Binding an arginine-rich surface on a flavodoxin-like protein

The site on this flavodoxin-like domain-containing protein from Actinomycetes sets nonpolar loop residues among arginines and a few acids. A binder must cover the nonpolar groups without stripping water from charges that it cannot pair. The candidate is a helical minibinder of 63 residues. All structures and all verdicts on binding here come from computed models of the interface, not from experiments.

The target sequence: MEPSHRRTERCLVAHESLFGNTRLVAEAVAAGIEESGIDTRVADVRDPRTGHPGPGTDLVVLAAPTHAFSLSRPDSRSDALRRGATGTPERGLREWLCRWLEEGGPTRPCVAVLDTRVTRVRRLPGASGRIARLLRAQGYRVLDEPTTFLVRDVEGPLVDGEVERAREWGHRLAEELTPAGAGPAGTRT

The starting binder: MLKEIIEKPKKFLKKMKKNGDFDEKEIEKIAKYFAEVIKKASKSSEKEQEKIFDDLKKEIGKI

Folding the sequences together gives this model.
């Protein structure tokens, strides 16, 4: 038996957000997943109290801004702080993910990955591709392709329509999580 | 300003190649992007070059 009523939180959307744009996308994705009947929690990985996924979690969505075509590092977070970002140089998704993978968990959830970036670099490497590569190398199942949401400038705002696109992406992730065509003996939820 | 717009990406790419942070296809895409930025800057006013450089600093940080 699971020790608590934890099963109602099937999805964790873990995000790093320096100027708030990635948080807005993470919240929109979570709304789409929740609307599809999957209990979802949004968590800021920079909060020391944000833990790692528990045994009842079926999906972890990883959301980060792109810095220098990759995941942020302490130096890039320090630069952002000087421009008015919130947080601390020492805590970001790179560090949270490293600790999660090092500790391991009771189960292996599916994962999905997004990043935010400015439009002019939309087709270049970014944080989501880097995260997906790492997770695939560790044996995780990555739902869909790594997905990018656009900001007009580093500090924002999001390009018009991206919040709705994020919500729609959340719906698609929920559909992919649900087993399809299990056959006549399959159980439906 | 144009000199800095040319040199900063060059330094970044050299560091990324040395570190192995990106595969060959990724380096090629990033290099092509920087070539377009430099080309645009070479056709731009001094004021426009300042904006291009500011954007570049935000993208790749201090080198």
């Amino acid at each position: 038996m699971e020790p608590s009523h934890r099963r109602t939180e099937r999805c964790l959307v873990a995000h790093e957000s320096l100027f708030g744009n990635t948080r807005l996308v993470a919240e929109a994705v979570a709304a789409g997943i929740e609307e599809s009947g999957i209990d979802t929690r949004v968590a800021d990985v920079r909060d020391p109290r944000t833990g790692h996924p528990g045994p009842g979690t079926d999906l972890v969505v990883l959301a980060a801004p792109t810095h220098a075509f990759s995941l942020s590092r302490p130096d890039s977070r320090s630069d952002a702080l000087r421009r008015g970002a919130t947080g601390t140089p020492e805590r970001g998704l790179r560090e949270w993910l490293c600790r999660w993978l090092e500790e391991g968990g009771p189960t292996r959830p599916c994962v999905a990955v997004l990043d935010t970036r400015v439009t002019r670099v939309r087709r270049l490497p970014g944080a989501s591709g880097r995260i997906a590569r790492l997770l695939r190398a560790q044996g995780y199942r990555v739902l869909d392709e790594p997905t990018t949401f656009l900001v007009r400038d580093v500090e924002g705002p999001l390009v018009d329509g991206e919040v709705e696109r994020a919500r729609e992406w959340g719906h698609r992730l929920a559909e992919e999580l649900t087993p399809a065509g299990a056959g006549p003996a399959g159980t439906r939820t | 300003m144009l000199k800095e717009i040319i040199e900063k990406p060059k330094k970044f790419l050299k560091k990324m190649k040395k570190n192995g942070d990106f595969d060959e296809k990724e380096i090629e895409k990033i290099a092509k992007y920087f070539a377009e930025v430099i080309k645009k800057a070479s056709k731009s006013s001094e004021k426009e070059q300042e904006k291009i450089f500011d954007d570049l600093k935000k993208e790749i940080g201090k080198i």

At the outset, binder residues F12, F22, I30, Y33, F34 and I60 gather around target F69, and some reach target V121, L124 or P125. Binder E26 pairs with target R133, while binder D55 and E59 pair with target R120. Each trial is compared with the template, the best design so far. Changes always refer to the binder.

The first trial, E26D+K29A in helix 2, is predicted to improve binding. D26 keeps the glutamate's contact with target P125 and its salt bridge to R133, and position 29 remains marginal, near target L124. Elsewhere, binder D21 gains a hydrogen bond to target S70 and a salt bridge to R94, while binder F22 leaves P125. A shorter acid and one less positive charge may suit this basic surface, although the effects cannot be separated. Both changes enter the template.

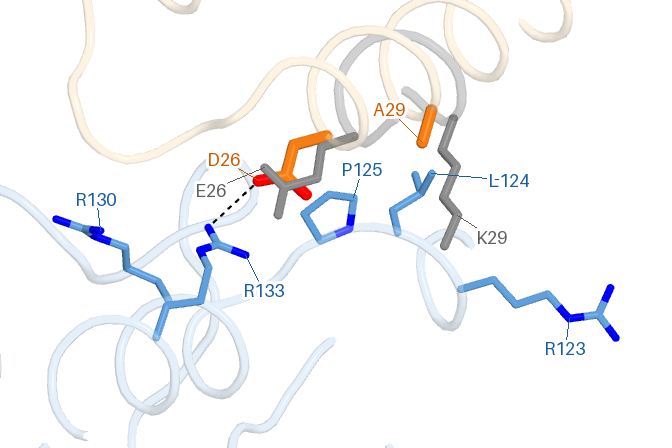
E26D+K29A near target L124, P125 and R133, with old side chains gray, new ones orange and target residues blue. The close-ups each come from a single predicted structure, whose polar contacts are dashed; only those that persist from model to model count as bonds in the text.

With I30E, also in helix 2, the binder is predicted to bind much more weakly. The isoleucine lies against target F69 and P125, whereas the glutamate variant cannot be placed reliably on the target. The likely cause is the cost of burying a carboxylate between nonpolar rings. I30 stays.

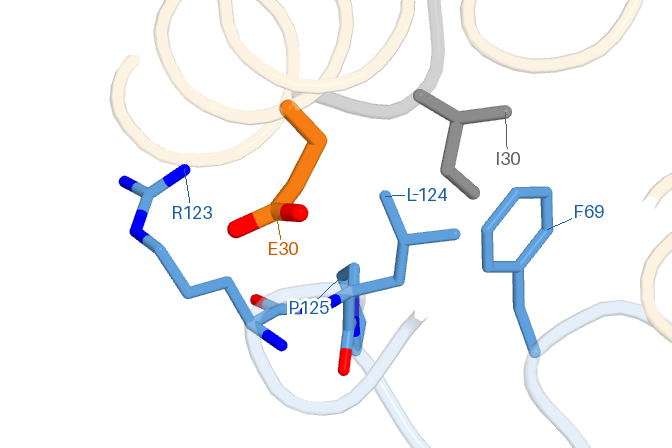
I30E with target F69, L124 and P125.

E7D, in helix 1, leaves predicted binding essentially unchanged. Neither acid makes a lasting contact with the target, so side-chain length has little to act on here. The template retains E7.

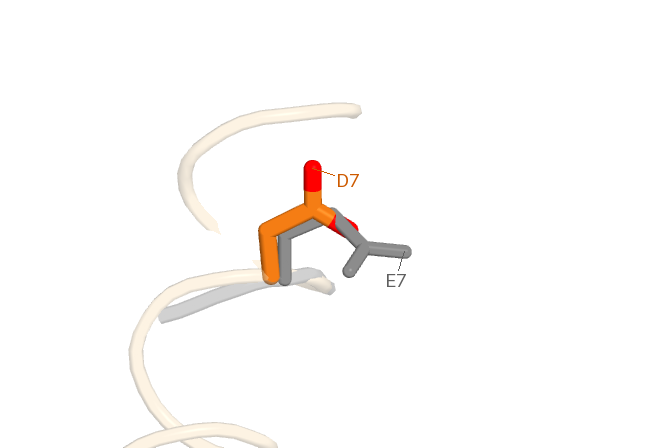
E7D, with no target residue close enough to be drawn.

In helix 3, E59K is predicted to destabilize the complex severely. The glutamate forms a salt bridge with target R120. Lysine preserves the backbone hydrogen bond to target A68 and touches V121, but it puts a positive charge beside the arginine. Binder D55 and K58 also lose their packing against target R120 and V154, respectively. Trading attraction for repulsion probably explains the loss, and the change is rejected.

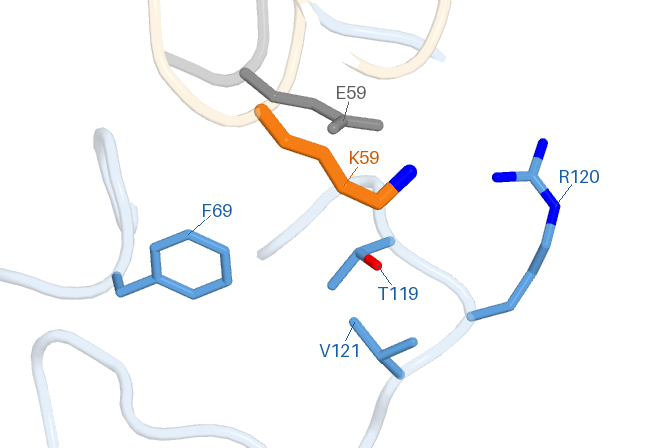
E59K with target F69, R120 and V121.

At the same position, E59D is predicted to stabilize the complex. Aspartate keeps the salt bridge to target R120 and touches V121, though it gives up packing against R120 and the backbone bond to A68. Farther off, binder N19 gains a backbone hydrogen bond with target R73. The shorter acid may preserve the charge pair while letting the binder settle more favorably. D59 joins the template.

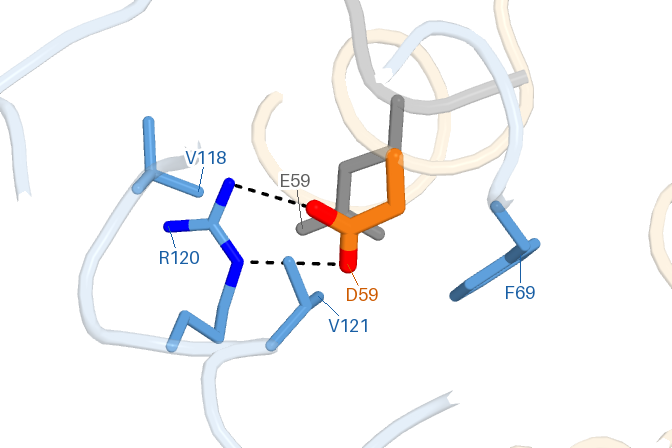
E59D with target V118, R120 and V121.

The next trial, D59Y, is predicted to impair binding greatly. Tyrosine lies against target F69, V118 and V121 and restores the backbone bond to A68. However, the salt bridge to R120 disappears, and binder D55 loses its backbone hydrogen bond and packing with that arginine. Added nonpolar contact apparently cannot replace the charge pair, so D59 remains.

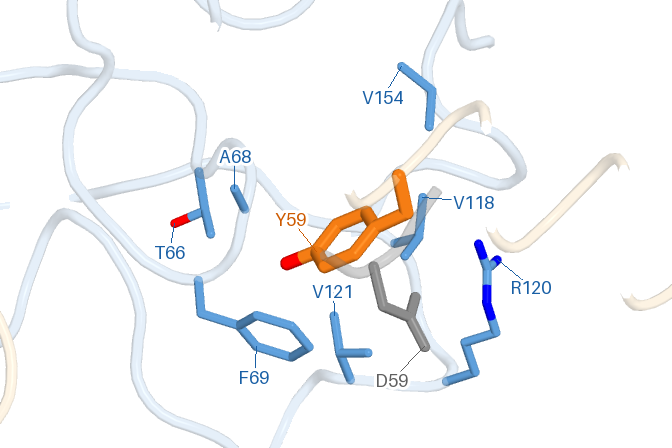
D59Y with target A68, F69, V118, R120 and V121.

D55N+I60V, both in helix 3, makes no appreciable difference to predicted binding. Asparagine exchanges the salt bridge to target R120 for a hydrogen bond and keeps the backbone bond and packing. Valine only grazes target A68 and F69, much as isoleucine grazes A68 in the template, and binder D59 leaves target V121. With D59 still paired to R120, a neutral polar group at 55 seems sufficient. Neither change is adopted.

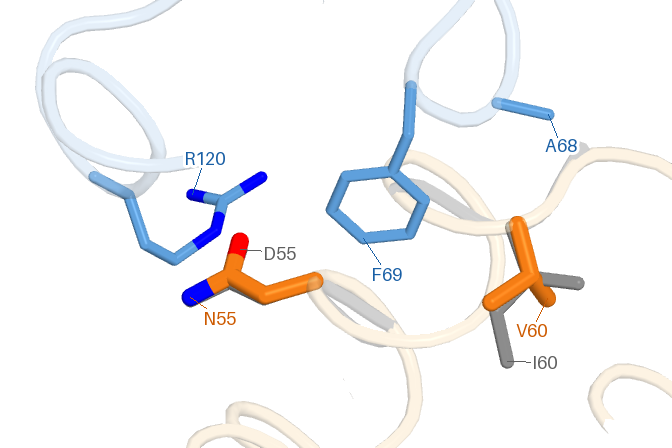
D55N+I60V with target A68, F69 and R120.

N19Q+F22M+A29L+Y33T spans helix 2 and the loop before it, and is predicted to bind far more weakly. Q19 loses target R73, M22 keeps F69 but loses S70, and L29 stays peripheral. T33 retains only L124 of the tyrosine's partners, giving up F69 and V121. The binder shifts, gaining contacts at its C-terminal end while its D21 parts from target S70. Thinner aromatic cover over F69 is a plausible cause, but no change is isolated. The template stands.

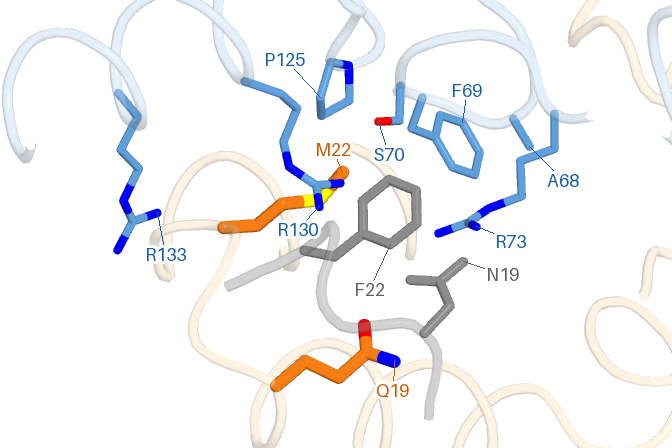
F22M and N19Q with target F69, S70 and R73.

D59R is predicted to impair binding sharply. The new arginine touches target V118, but the aspartate's salt bridge to R120 and contact with V121 are gone, as is the backbone bond between binder D55 and R120. Since lysine, tyrosine and arginine all fare poorly here, the lost negative charge is the simplest shared explanation. D59 is kept.

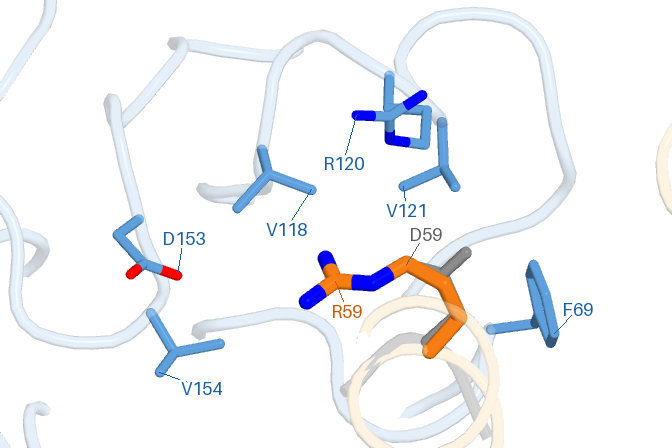
D59R with target V118, R120 and V121.

For N19Y+D21Q+Y33H+D59Q, the prediction is a greatly destabilized complex. No dependable binding geometry emerges, so only the old contacts can be read. In the template, loop residue D21 pairs with target R73, R94 and R130, and D59 pairs with R120. Glutamine neutralizes both acids, while the other changes alter the partners of target R73 and F69. The lost charges are likely contributors, though the blame cannot be apportioned. All four changes are discarded.

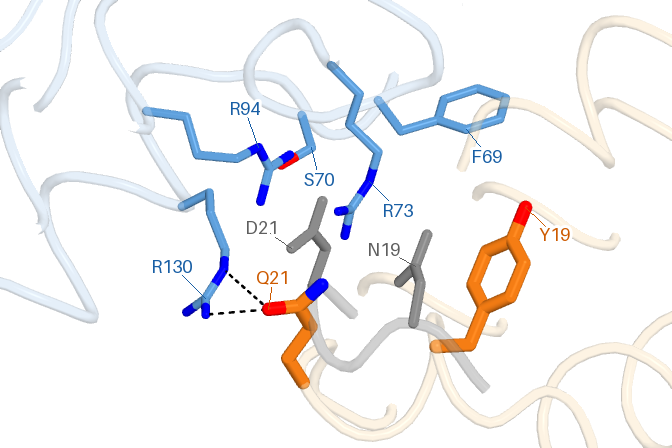
D21Q and N19Y with target S70, R73, R94 and R130.

The pair F22A+D55S is predicted to bind more weakly. Alanine in the loop gives up the ring's contacts with target F69 and S70, and neighboring binder D21 loses its hydrogen bond to S70. Serine keeps the backbone bond and packing with target R120, without the salt bridge. Because a neutral residue at 55 was tolerated earlier, the missing ring is the likelier cause, though it is not tested alone. The template is unchanged.

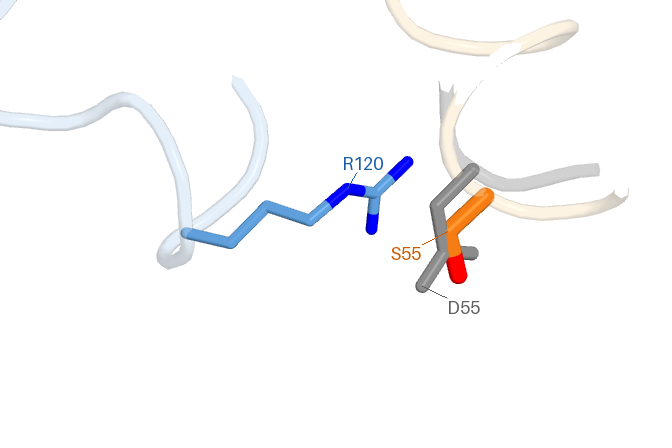
D55S with target R120.

On its own, I60V leaves the predicted stability of the complex about the same. Both side chains merely skim the target around A68, and binder D59 again leaves target V121. This result suggests that D55N, its earlier companion, is also close to neutral. I60 stays.

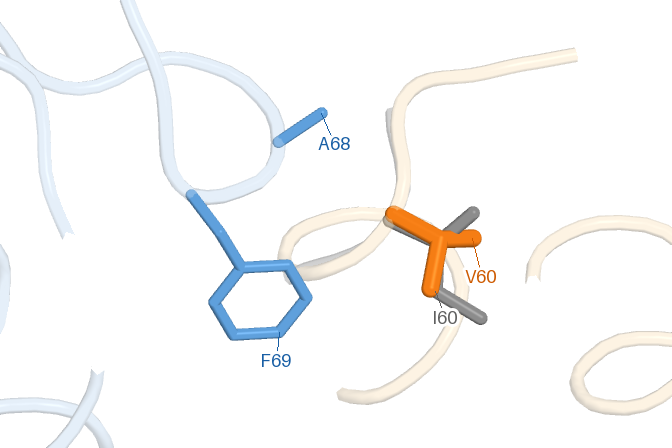
I60V with target A68 and F69.

F12L, in helix 1, is predicted to impair binding. Leucine touches target A68 and F69 just as phenylalanine does, so the contacts do not explain the difference. A broad, flat ring may fit against F69 better or give more support to the binder's own core. F12 is retained.

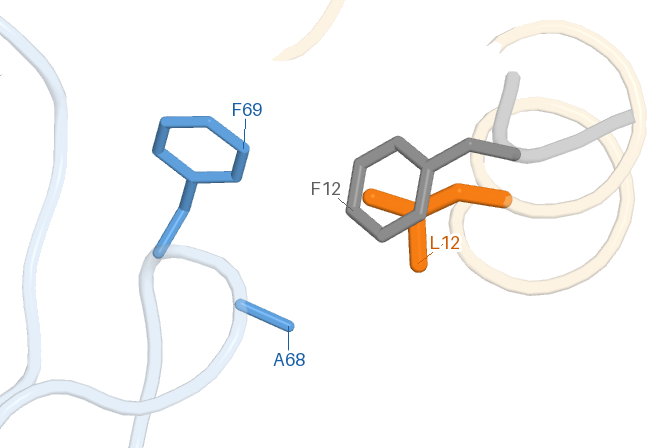
F12L with target A68 and F69.

With F22L+A29Y+D55E+K58R, the complex is predicted to be much less stable. Y29 gains packing against target L124 and P125, but L22 scarcely reaches F69. In helix 3, E55 keeps only the salt bridge to target R120, and R58 loses the lysine's salt bridge to target D153 and most of its contact with V154. Binder N19 and D21 lose hydrogen bonds as well. Similar chemistry in a different shape seems to loosen several regions at once, and the set is dropped.

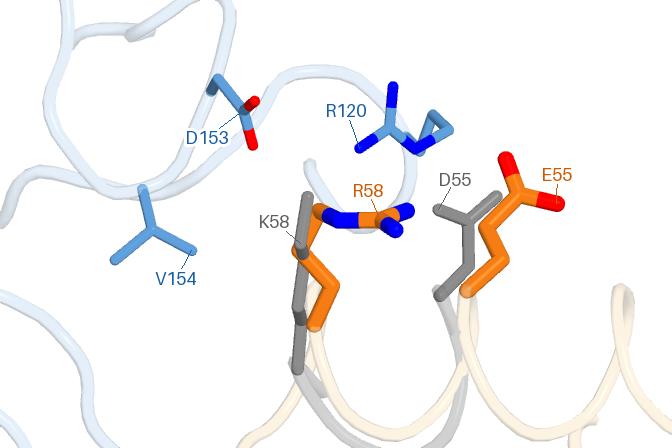
K58R and D55E with target R120, D153 and V154.

The combination N19D+G20P+D55N+K62P is predicted to bind more tightly. In the loop after helix 1, D19 replaces a backbone hydrogen bond to target R73 with a salt bridge, and P20 makes a backbone hydrogen bond with R130, which glycine only approaches. Proline may also stiffen this loop. N55 keeps its backbone bond and packing with target R120. Near the C terminus, P62 removes a positive charge from beside target R82 and rests against D75, S76 and D79. D55N appeared neutral before, so the gain probably lies among the other three changes. All four are carried forward.

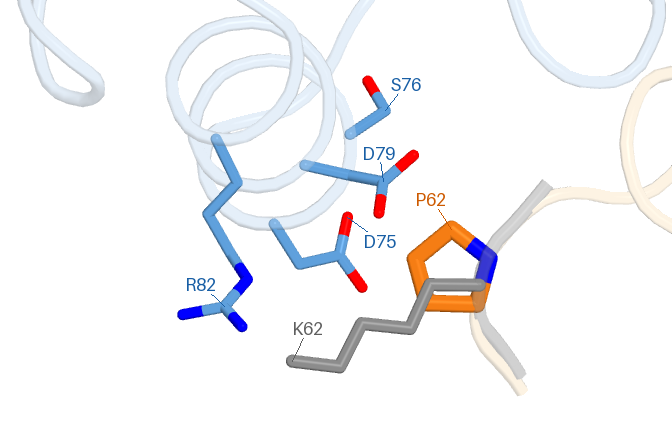
K62P with target D75, S76, D79 and R82.

D26W+N55W is predicted to destabilize the complex. W26 spreads over target P125, G129, R130 and R133 but forfeits the salt bridge to R133, while W55 makes the same kinds of contact with R120 as asparagine. The lost charge pair may outweigh the wider contact, although bulk at 55 could also cost something. Neither tryptophan is kept.

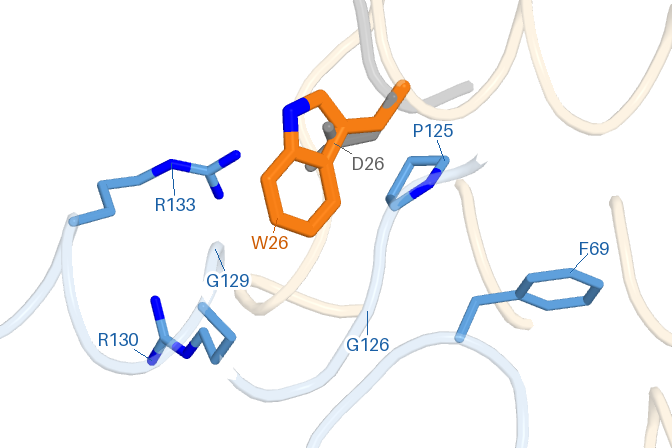
D26W with target P125, G129, R130 and R133.

F12H+F22H+N55D+I60L is predicted to bind more weakly. Both histidines still touch target F69, but H12 loses A68 and H22 loses S70. D55 regains its salt bridge to target R120 and L60 reaches F69, while binder Y33 slips off F69 and binder P20 loses its bond to target R130. The smaller, more polar rings may cover the phenylalanine less well, though the changes are confounded. The template holds.

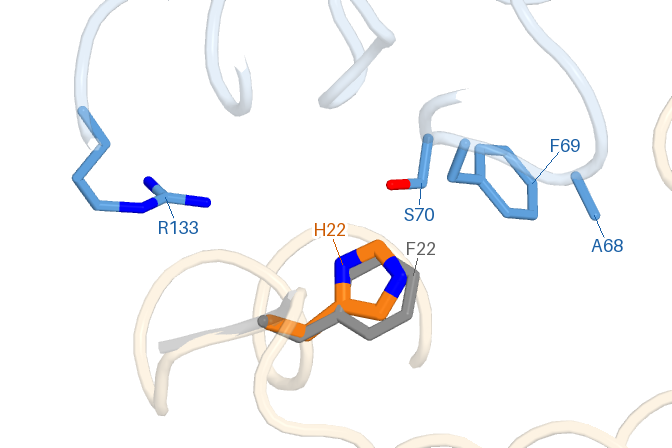
F22H with target A68, F69, S70 and R133.

F12H+D26N+I30M+Y33F is predicted to impair binding severely. H12 only brushes target F69, and N26 reduces the salt bridge with R133 to a hydrogen bond. M30 keeps F69 and P125 and adds L124, but F33 loses F69 and V121. Binder F34 also leaves F69, and binder N55 and K58 lose contacts. The aromatic cluster appears to come apart, with no single change clearly responsible. These changes are rejected.

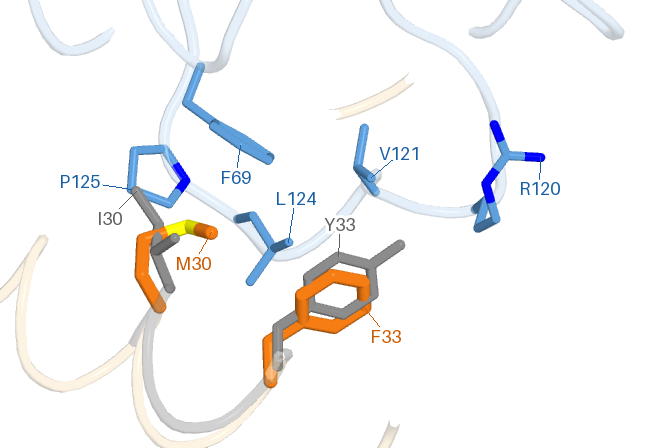
I30M and Y33F with target F69, V121, L124 and P125.

The best design is therefore the template carrying N19D+G20P+E26D+K29A+D55N+E59D+K62P. It is predicted to bind far more tightly than the starting binder, and its interface is modelled with confidence.

Its sequence: MLKEIIEKPKKFLKKMKKDPDFDEKDIEAIAKYFAEVIKKASKSSEKEQEKIFDNLKKDIGPI

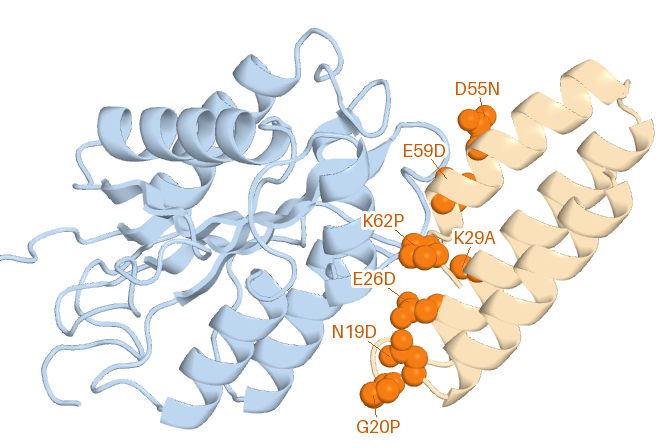
The final complex, with the target pale blue, the binder pale orange and side chains that differ from the start shown as orange spheres.

The predictions favor a nonpolar cluster around target F69, with acids placed to meet the surrounding arginines. Binder F12, F22, I30, Y33 and F34 form the cluster, and the clearest evidence supports phenylalanine at 12 and a nonpolar side chain at 30. Position 59 favors an acid facing target R120, preferably aspartate. Support for the other contacts comes from combined changes: binder D19 with target R73, D21 with R73, R94 and R130, D26 with R133, K58 with D153, and prolines at 20 and 62. Position 55 accepts aspartate or asparagine, and positions 7 and 60 tolerate the conservative changes tried. The models argue against putting a charge into the cluster, shrinking its aromatic rings, placing a positive group beside R120, or giving up the salt bridge at 59 for more nonpolar contact.